Binder side chains at the surface of a bacterial acetyltransferase

The surface covered by the binder ran from a helix and its neighbouring loops, across strands bearing both hydrophobic and charged side chains, to loops rich in aromatic residues. It belonged to the [ribosomal protein bS18]-alanine N-acetyltransferase of Bacillota.

Target sequence: MESIIVRQMELGDIDSVLDIEENSFSIPWTRNAFVTELKKNKLAKYCVVVVDGNVAAYGGMWLVVDEAHITNIAVHPKYRGKGIGKKIVEGLILEGQKINIYRMTLEVRRSNLTAQGLYKKLGFIPCGIRPGYYQDNGEDALIMWKDLV

Starting minibinder, 92 residues: MNPRVREIMEAVTDEDIEEALEIVLEELGDEADPEGIDPYTVYLVLLRLFEWIVETFEVPEELRAEVLRELFRKLFVYFPRTSPRSDLGLDQ

Co-folded model of the target and the binder:
């Protein structure tokens, strides 16, 4: 029986999260960065999607006044194309709604049409460009915003 | 954006940000990420700069939320992430 759970990230998830991070980003965050985000950053909230006991995706955001700025979203390669990306983004949206966040924003590579498509389906609208945002190849970021209210 | 908040954000210089960063890194000491600026460091810079701004520019209570939000946006751009953060790994 398949089990899919969306829940807050815990310290015990970090090894699995690092595996996803290393398979998703050319310059991954360190273990210490994740530990510190969970233990000390009062603005941060992180979630995981767990499929049959395995961490399949994670996402996080910073909660500043009335808006959330999504920091990390990634789906483990083994779980891509199965709707897991939608579940992690919906999880972050739900968490923002619970604490009266009015708006969410994110940056996404202009070349990542798959992620942009998902974000558009979830109500994010393109609103601007950050030139040269991604340091690995100099790619621009597309800035997207979603109203939660 | 409130015009007063715009004036304040334009008055906050890269040097002000770097000075706050130096102080934060000194306070973190051994806890600072040796591989670079991590998110927690940026969070501490945000808090320090916000308090400095509120005091220096005598920010009235009703504008403080907008100042905090705009300062966060400024710092988010100033400290670009070293890897994409909002990608889903769905890049085919």
């Amino acid at each position: 029986m398949e089990s899919i759970i969306v829940r807050q990230m815990e310290l015990g998830d970090i090894d699995s999260v690092l595996d996803i991070e290393e398979n998703s980003f050319s310059i991954p965050w360190t273990r210490n960065a994740f530990v510190t985000e969970l233990k000390k950053n009062k603005l941060a909230k992180y979630c995981v999607v767990v499929v049959d006991g395995n961490v399949a995706a994670y996402g996080g955001m910073w909660l500043v006044v009335d808006e959330a700025h999504i920091t990390n979203i990634a789906v483990h390669p083994k779980y891509r194309g199965k709707g897991i990306g939608k579940k992690i983004v919906e999880g972050l949206i739900l968490e923002g709604q619970k604490i009266n966040i009015y708006r969410m924003t994110l940056e996404v590579r202009r070349s990542n049409l798959t992620a942009q498509g998902l974000y558009k389906k979830l109500g994010f609208i393109p609103c601007g460009i950050r030139p040269g945002y991604y340091q690995d190849n100099g790619e621009d970021a597309l800035i997207m915003w979603k109203d939660l209210v | 954006m409130n015009p007063r908040v715009r004036e304040i954000m334009e008055a906050v210089t890269d040097e002000d940000i770097e000075e706050a960063l130096e102080i934060v890194l000194e306070e973190l000491g051994d806890e600072a990420d040796p591989e670079g600026i991590d998110p927690y460091t940026v969070y501490l810079v945000l808090l320090r700069l916000f308090e400095w701004i509120v005091e220096t520019f005598e920010v009235p209570e009703e504008l403080r939320a907008e100042v905090l939000r705009e300062l966060f946006r400024k710092l988010f751009v100033y400290f670009p992430r070293t890897s994409p953060r909002s990608d889903l790994g769905l890049d085919q």

All structures and binding effects here were computed, not measured, and may be mistaken.

Binder helix 3 lay against target W29, L43 and W62, helix 4 crossed the target from V64 to T71, and the C-terminal loop reached target E21 and R109. Each mutant was built from, and ranked against, the best design so far, called the reference. Edited residues are always the binder's.

The edit F76Q replaced a helix 4 phenylalanine that rested on target H69 and T71. With it in place, the target was predicted to be engaged about as well as by the reference, which was retained. Glutamine only grazed target Y133, suggesting that the lost aromatic packing had contributed little.

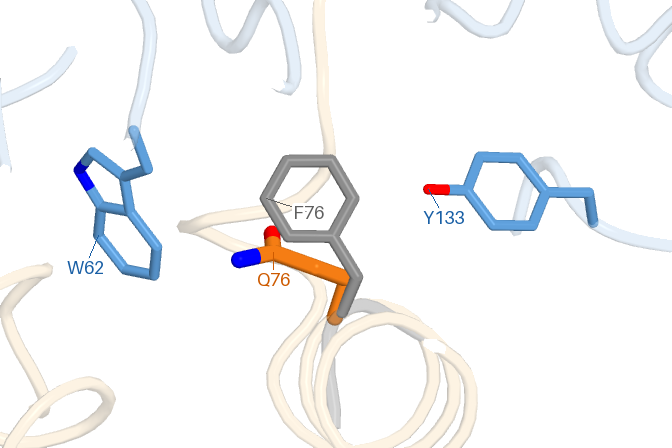
F76Q near target W62 and Y133, with the old side chain gray, the new one orange and target residues blue. Dashes in these pictures mark polar contacts in a single prediction; a bond that most other predictions lack is treated as absent in the text.

The next mutant combined E35Q, R81Y and S86Y. Loop residue E35 had brushed target T30, R81 in helix 4 had brushed target Q135, and loop residue S86 had hydrogen-bonded to target E107 and Y119. Predicted affinity stayed put, and the edits were dropped. Binder Y81 gained a backbone hydrogen bond to target Q135, while Y86 lost the serine's bonds and Q35 held no contact, so gains and losses may have cancelled.

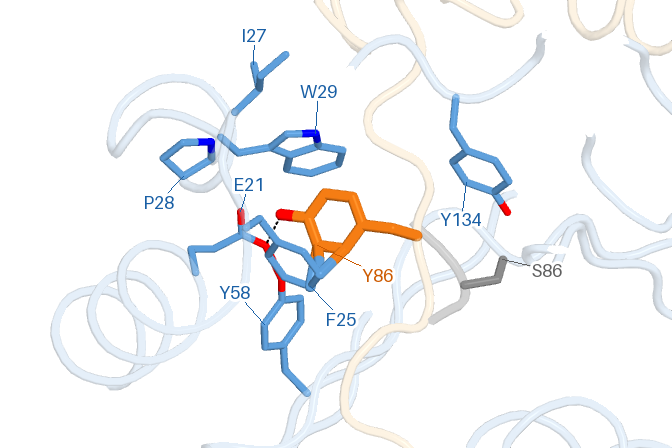
S86Y among target F25, W29 and Y134.

R85I removed a loop arginine that formed a salt bridge with target E21 and lay against target W29 and N72. For modelled binding, it was inconsequential and was set aside. Isoleucine settled on target I70 and E107, with a backbone hydrogen bond to target Y134, which perhaps compensated.

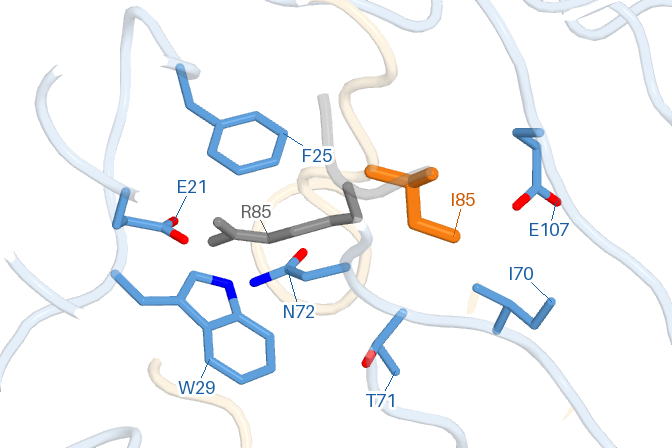
R85I with target E21, W29, I70 and E107.

F76K exchanged the ring resting on target H69 and T71 for lysine. With this edit, the target was predicted to be engaged better, and the mutant became the reference. Lysine hydrogen-bonded to target H69 and formed a salt bridge with target E107, despite the like charge of target R130 nearby. Since neutral glutamine had brought no gain, the positive charge was probably what mattered.

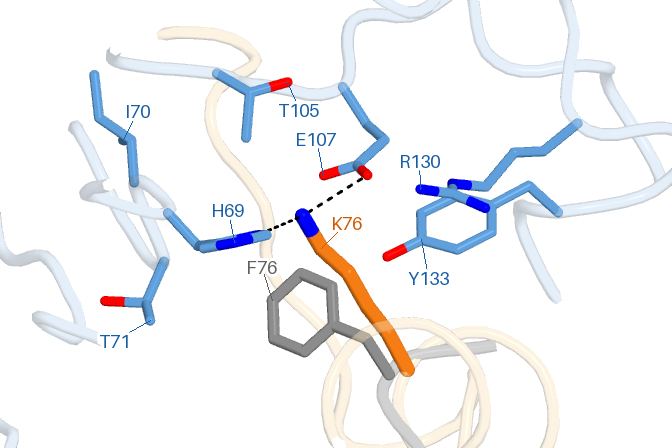
F76K beside target H69, E107 and R130.

Y40D, R85S and L90A came together. Y40 in helix 3 had leaned on target T36 and K40, R85 had paired with target E21, and loop residue L90 had skimmed target T114 and A115. Expected affinity was about unchanged, so the reference stood. Binder D40 still touched target T36, S85 kept the backbone bond to target I73, and A90 grazed target R80. The three larger side chains seemed dispensable in this pose.

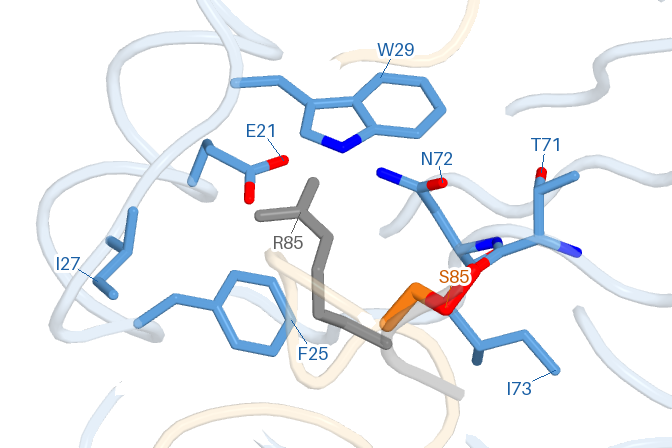
R85S with target E21, W29 and I73.

S86P replaced the loop serine bonded to target Y119 and the backbone of target E107. For predicted binding it made little difference, and it was not kept. Proline, lacking both a hydroxyl and an amide hydrogen, lost those bonds, and binder R85 lost its salt bridge. These polar links were apparently worth little, perhaps because water competed for them.

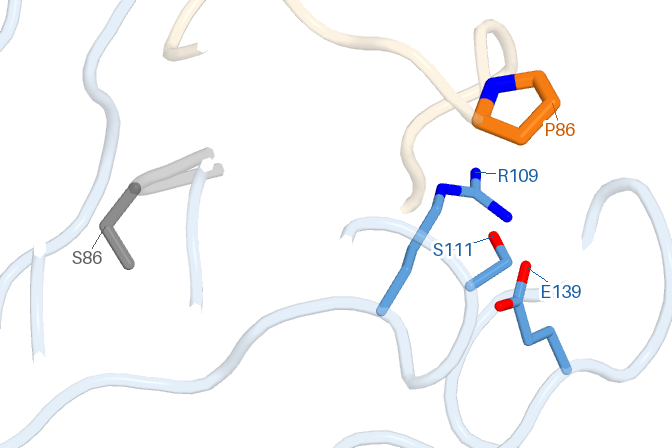
S86P near target R109, S111 and E139.

L90Y enlarged the loop residue that skimmed target T114 and A115. With tyrosine there, the modelled target was engaged about as well as by the reference, which stayed. The ring lay on target R80, a contact that seemed to add little.

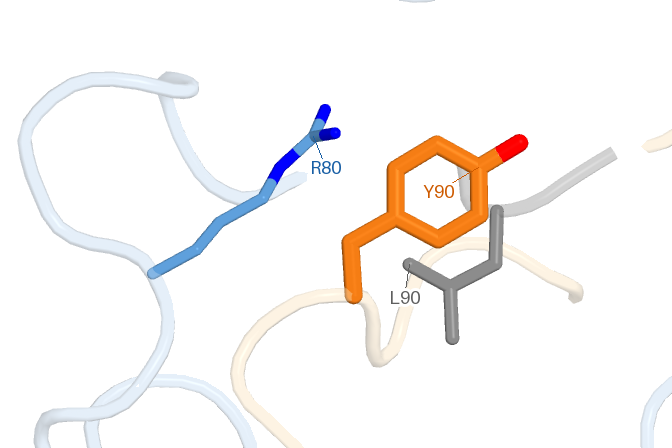
L90Y beside target R80.

L88M altered a loop leucine in faint contact with target V75 and R80. Computed affinity held level, and leucine remained. The flexible methionine reached target S24, F25 and A74, but this added packing brought no evident benefit.

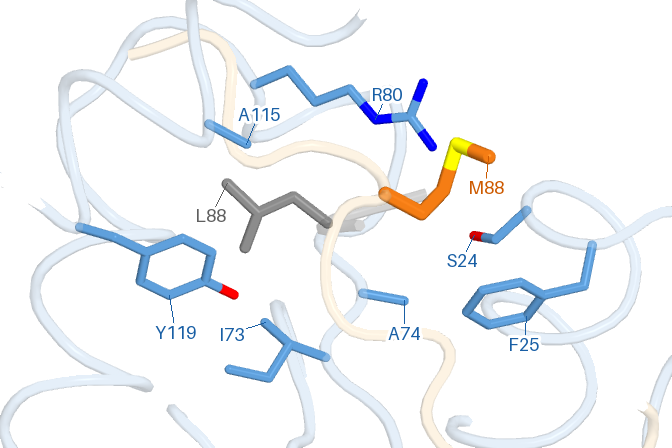
L88M among target S24, F25 and A74.

Q92S shortened the terminal residue, which had no lasting contact with the target. The edit was inconsequential for predicted binding and was left out. Serine found no partner either, the likely explanation.

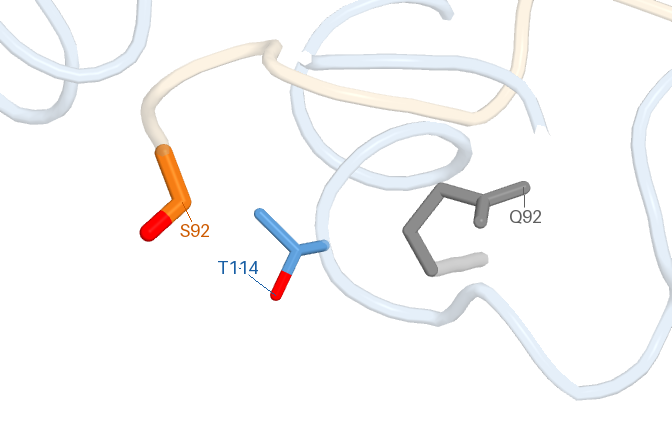
Q92S near target T114.

Another mutant carried P39K, Y43W and L68P. In helix 3, P39 had sat on target W29 and E37, and Y43 on target N41, L43 and W62; in helix 4, L68 had met target V65. With these edits, the target was predicted to be engaged far worse, and the reference stood. No reliable pose emerged, so new contacts could not be read. Proline may have disrupted helix 4, or the larger residues may have crowded the interface, but no edit was tested alone.

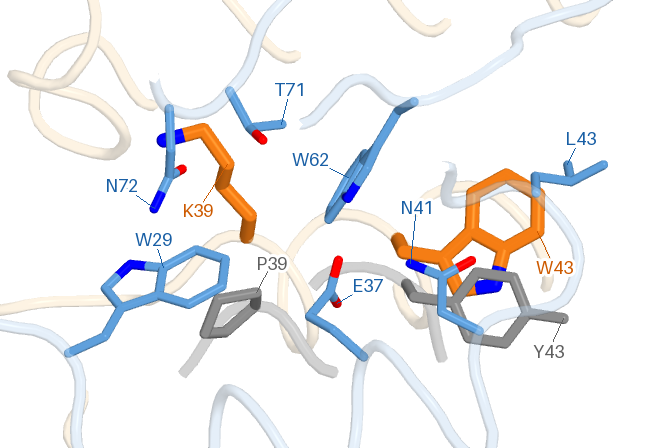
Y43W and P39K with target W29, E37, L43 and W62.

D87P replaced a loop aspartate that formed a salt bridge with target R109 and hydrogen bonds with target N112. Predicted affinity increased, and this mutant became the reference. The pose shifted, with proline against target R109 and Y134 and a new backbone hydrogen bond from binder Y40 to target E37. Removing aspartate or stiffening the loop may have allowed a better overall fit.

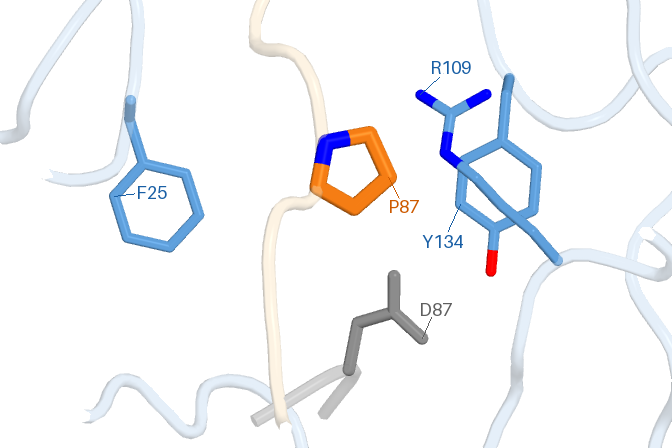
D87P with target F25, R109 and Y134.

Y40R, V42A and L46A all fell in helix 3. Y40 had covered target T36, K40 and N41, V42 had met target W62, and L46 had grazed target L43 and W62. For modelled binding, the combination was very harmful, and it was discarded. The pose moved, leaving binder R40 on target T36 alone, A42 still on target W62 and A46 without a partner. Thinner packing along the helix was a plausible cause, though the blame could not be divided.

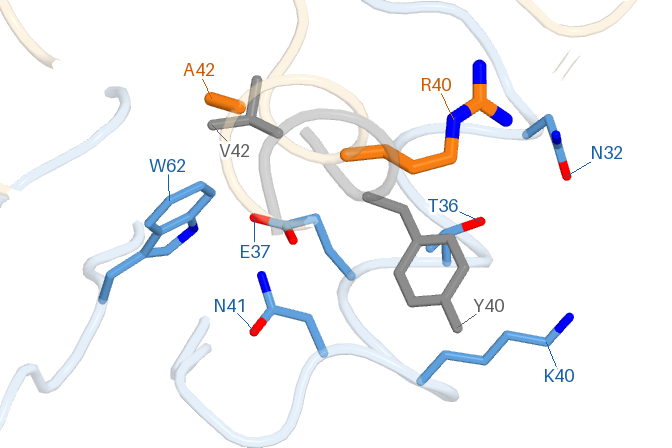
Y40R and V42A with target T36, K40, N41 and W62.

L46Y changed only the leucine at the fringe of target L43 and W62. With it in place, the target was predicted to be engaged better, and the edit entered the reference. Tyrosine rested on target L43, and binder K76 gained a backbone hydrogen bond to target Y133. The longer side chain probably spanned a gap that leucine had left.

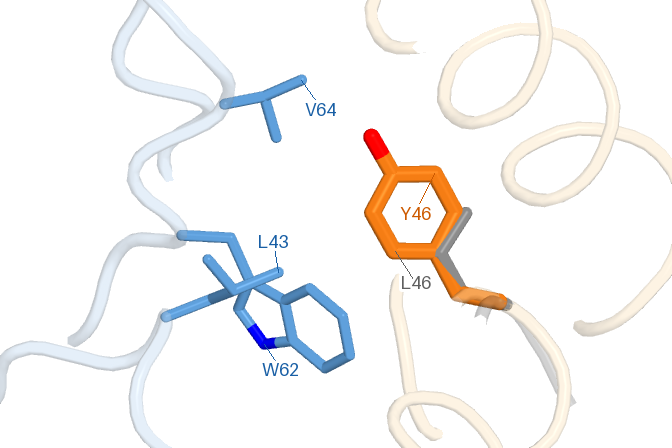
L46Y beside target L43, W62 and V64.

L90I edited a leucine that by now lay on target T71 and made backbone hydrogen bonds to target T71 and Y134. Expected affinity stayed put, as did the reference. Isoleucine preserved both bonds and leaned on target Y133 instead, apparently an even exchange.

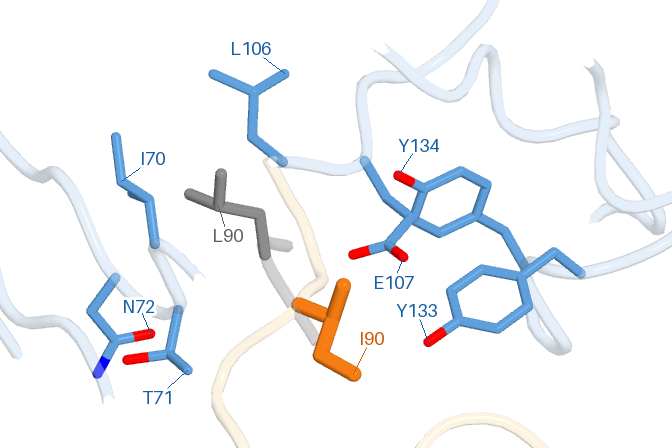
L90I with target T71, Y133 and Y134.

D33T, P39W and L90V were made together. Loop residue D33 had brushed target T30, P39 had sat on target W29 and E37, and L90 had bonded to target T71 and Y134. The set was harmful to predicted binding and was not kept. In a shifted pose, tryptophan spread over target W29, W62 and T71, valine lost the backbone bonds, and threonine had no stable contact. Bulk at binder position 39 may have displaced the binder, although the other edits could also have been responsible.

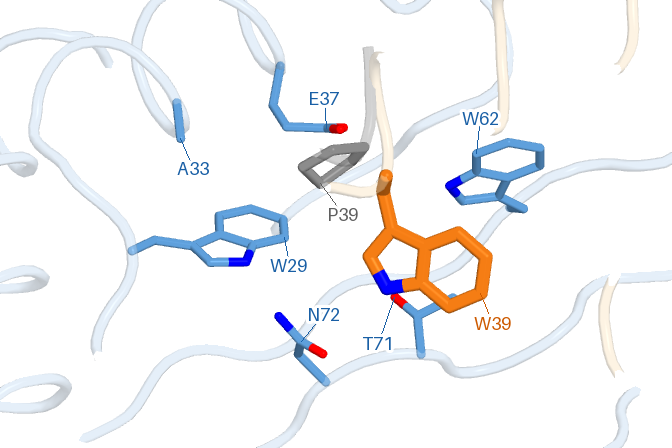
P39W among target W29, E37, W62 and T71.

R48M, P80A and P87A formed another mutant. R48 in helix 3 had no lasting target contact, P80 in helix 4 had rested on target Y133, and P87 by now only grazed target W29. With these edits, the target was predicted to be engaged better, and all were carried forward. Binder A80 stayed on target Y133 and, like binder R81, gained a backbone hydrogen bond to target Q135, while binder K76 settled against target E107 and Y133. Binder M48 and A87 made little or no contact. Replacing proline may have freed the end of helix 4, but no single edit could be credited. Proline at position 87 was evidently not essential.

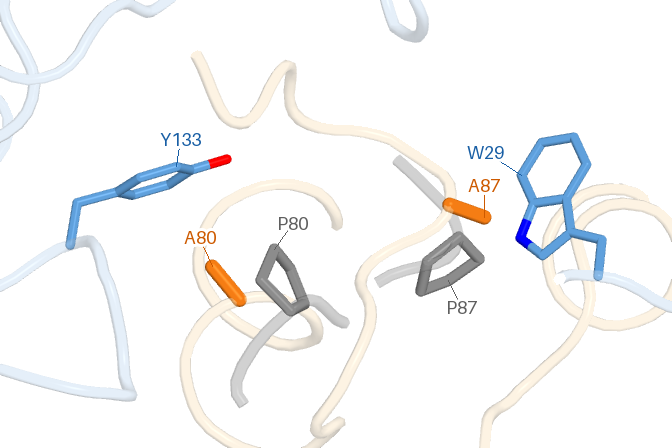
P80A and P87A with target W29 and Y133.

This mutant was the best of the series, ranking far above the start in predicted binding, with a confidently modelled interface. Its net edits were L46Y, R48M, F76K, P80A and D87A.

Final sequence: MNPRVREIMEAVTDEDIEEALEIVLEELGDEADPEGIDPYTVYLVYLMLFEWIVETFEVPEELRAEVLRELFRKLKVYFARTSPRSALGLDQ

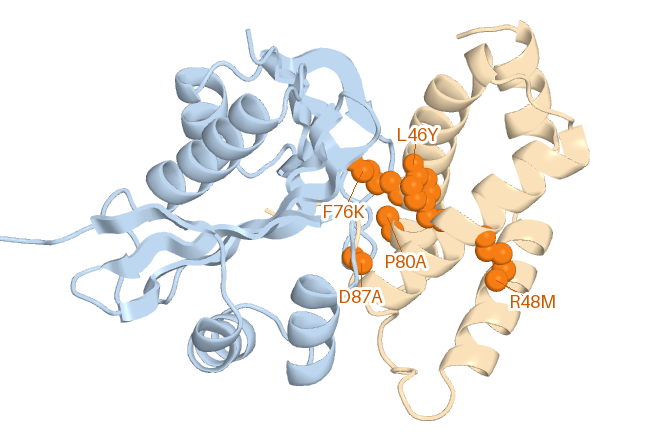
The final complex, with the target pale blue, the binder pale orange and side chains that differ from the start as orange spheres.

The predictions favored a binder anchored by two helices. On helix 3, that meant compact P39 against target W29, V42 on target W62, and tyrosines at 40, 43 and 46 covering target T36 to L43. On helix 4, it meant lysine at 76 facing target E107, with backbone at 80 and 81 able to bond to target Q135. Binder F72 on target W62 and V64, and binder R69 and R73 opposite acidic target D66 and E67, also formed part of the interface, though they were never edited. The C-terminal loop tolerated many side chains, but designs without aspartate at 87 ranked higher. The changes to avoid, each seen only alongside other edits, were a large residue at 39, tryptophan at 43, proline in the middle of helix 4, and stripping hydrophobic bulk from helix 3.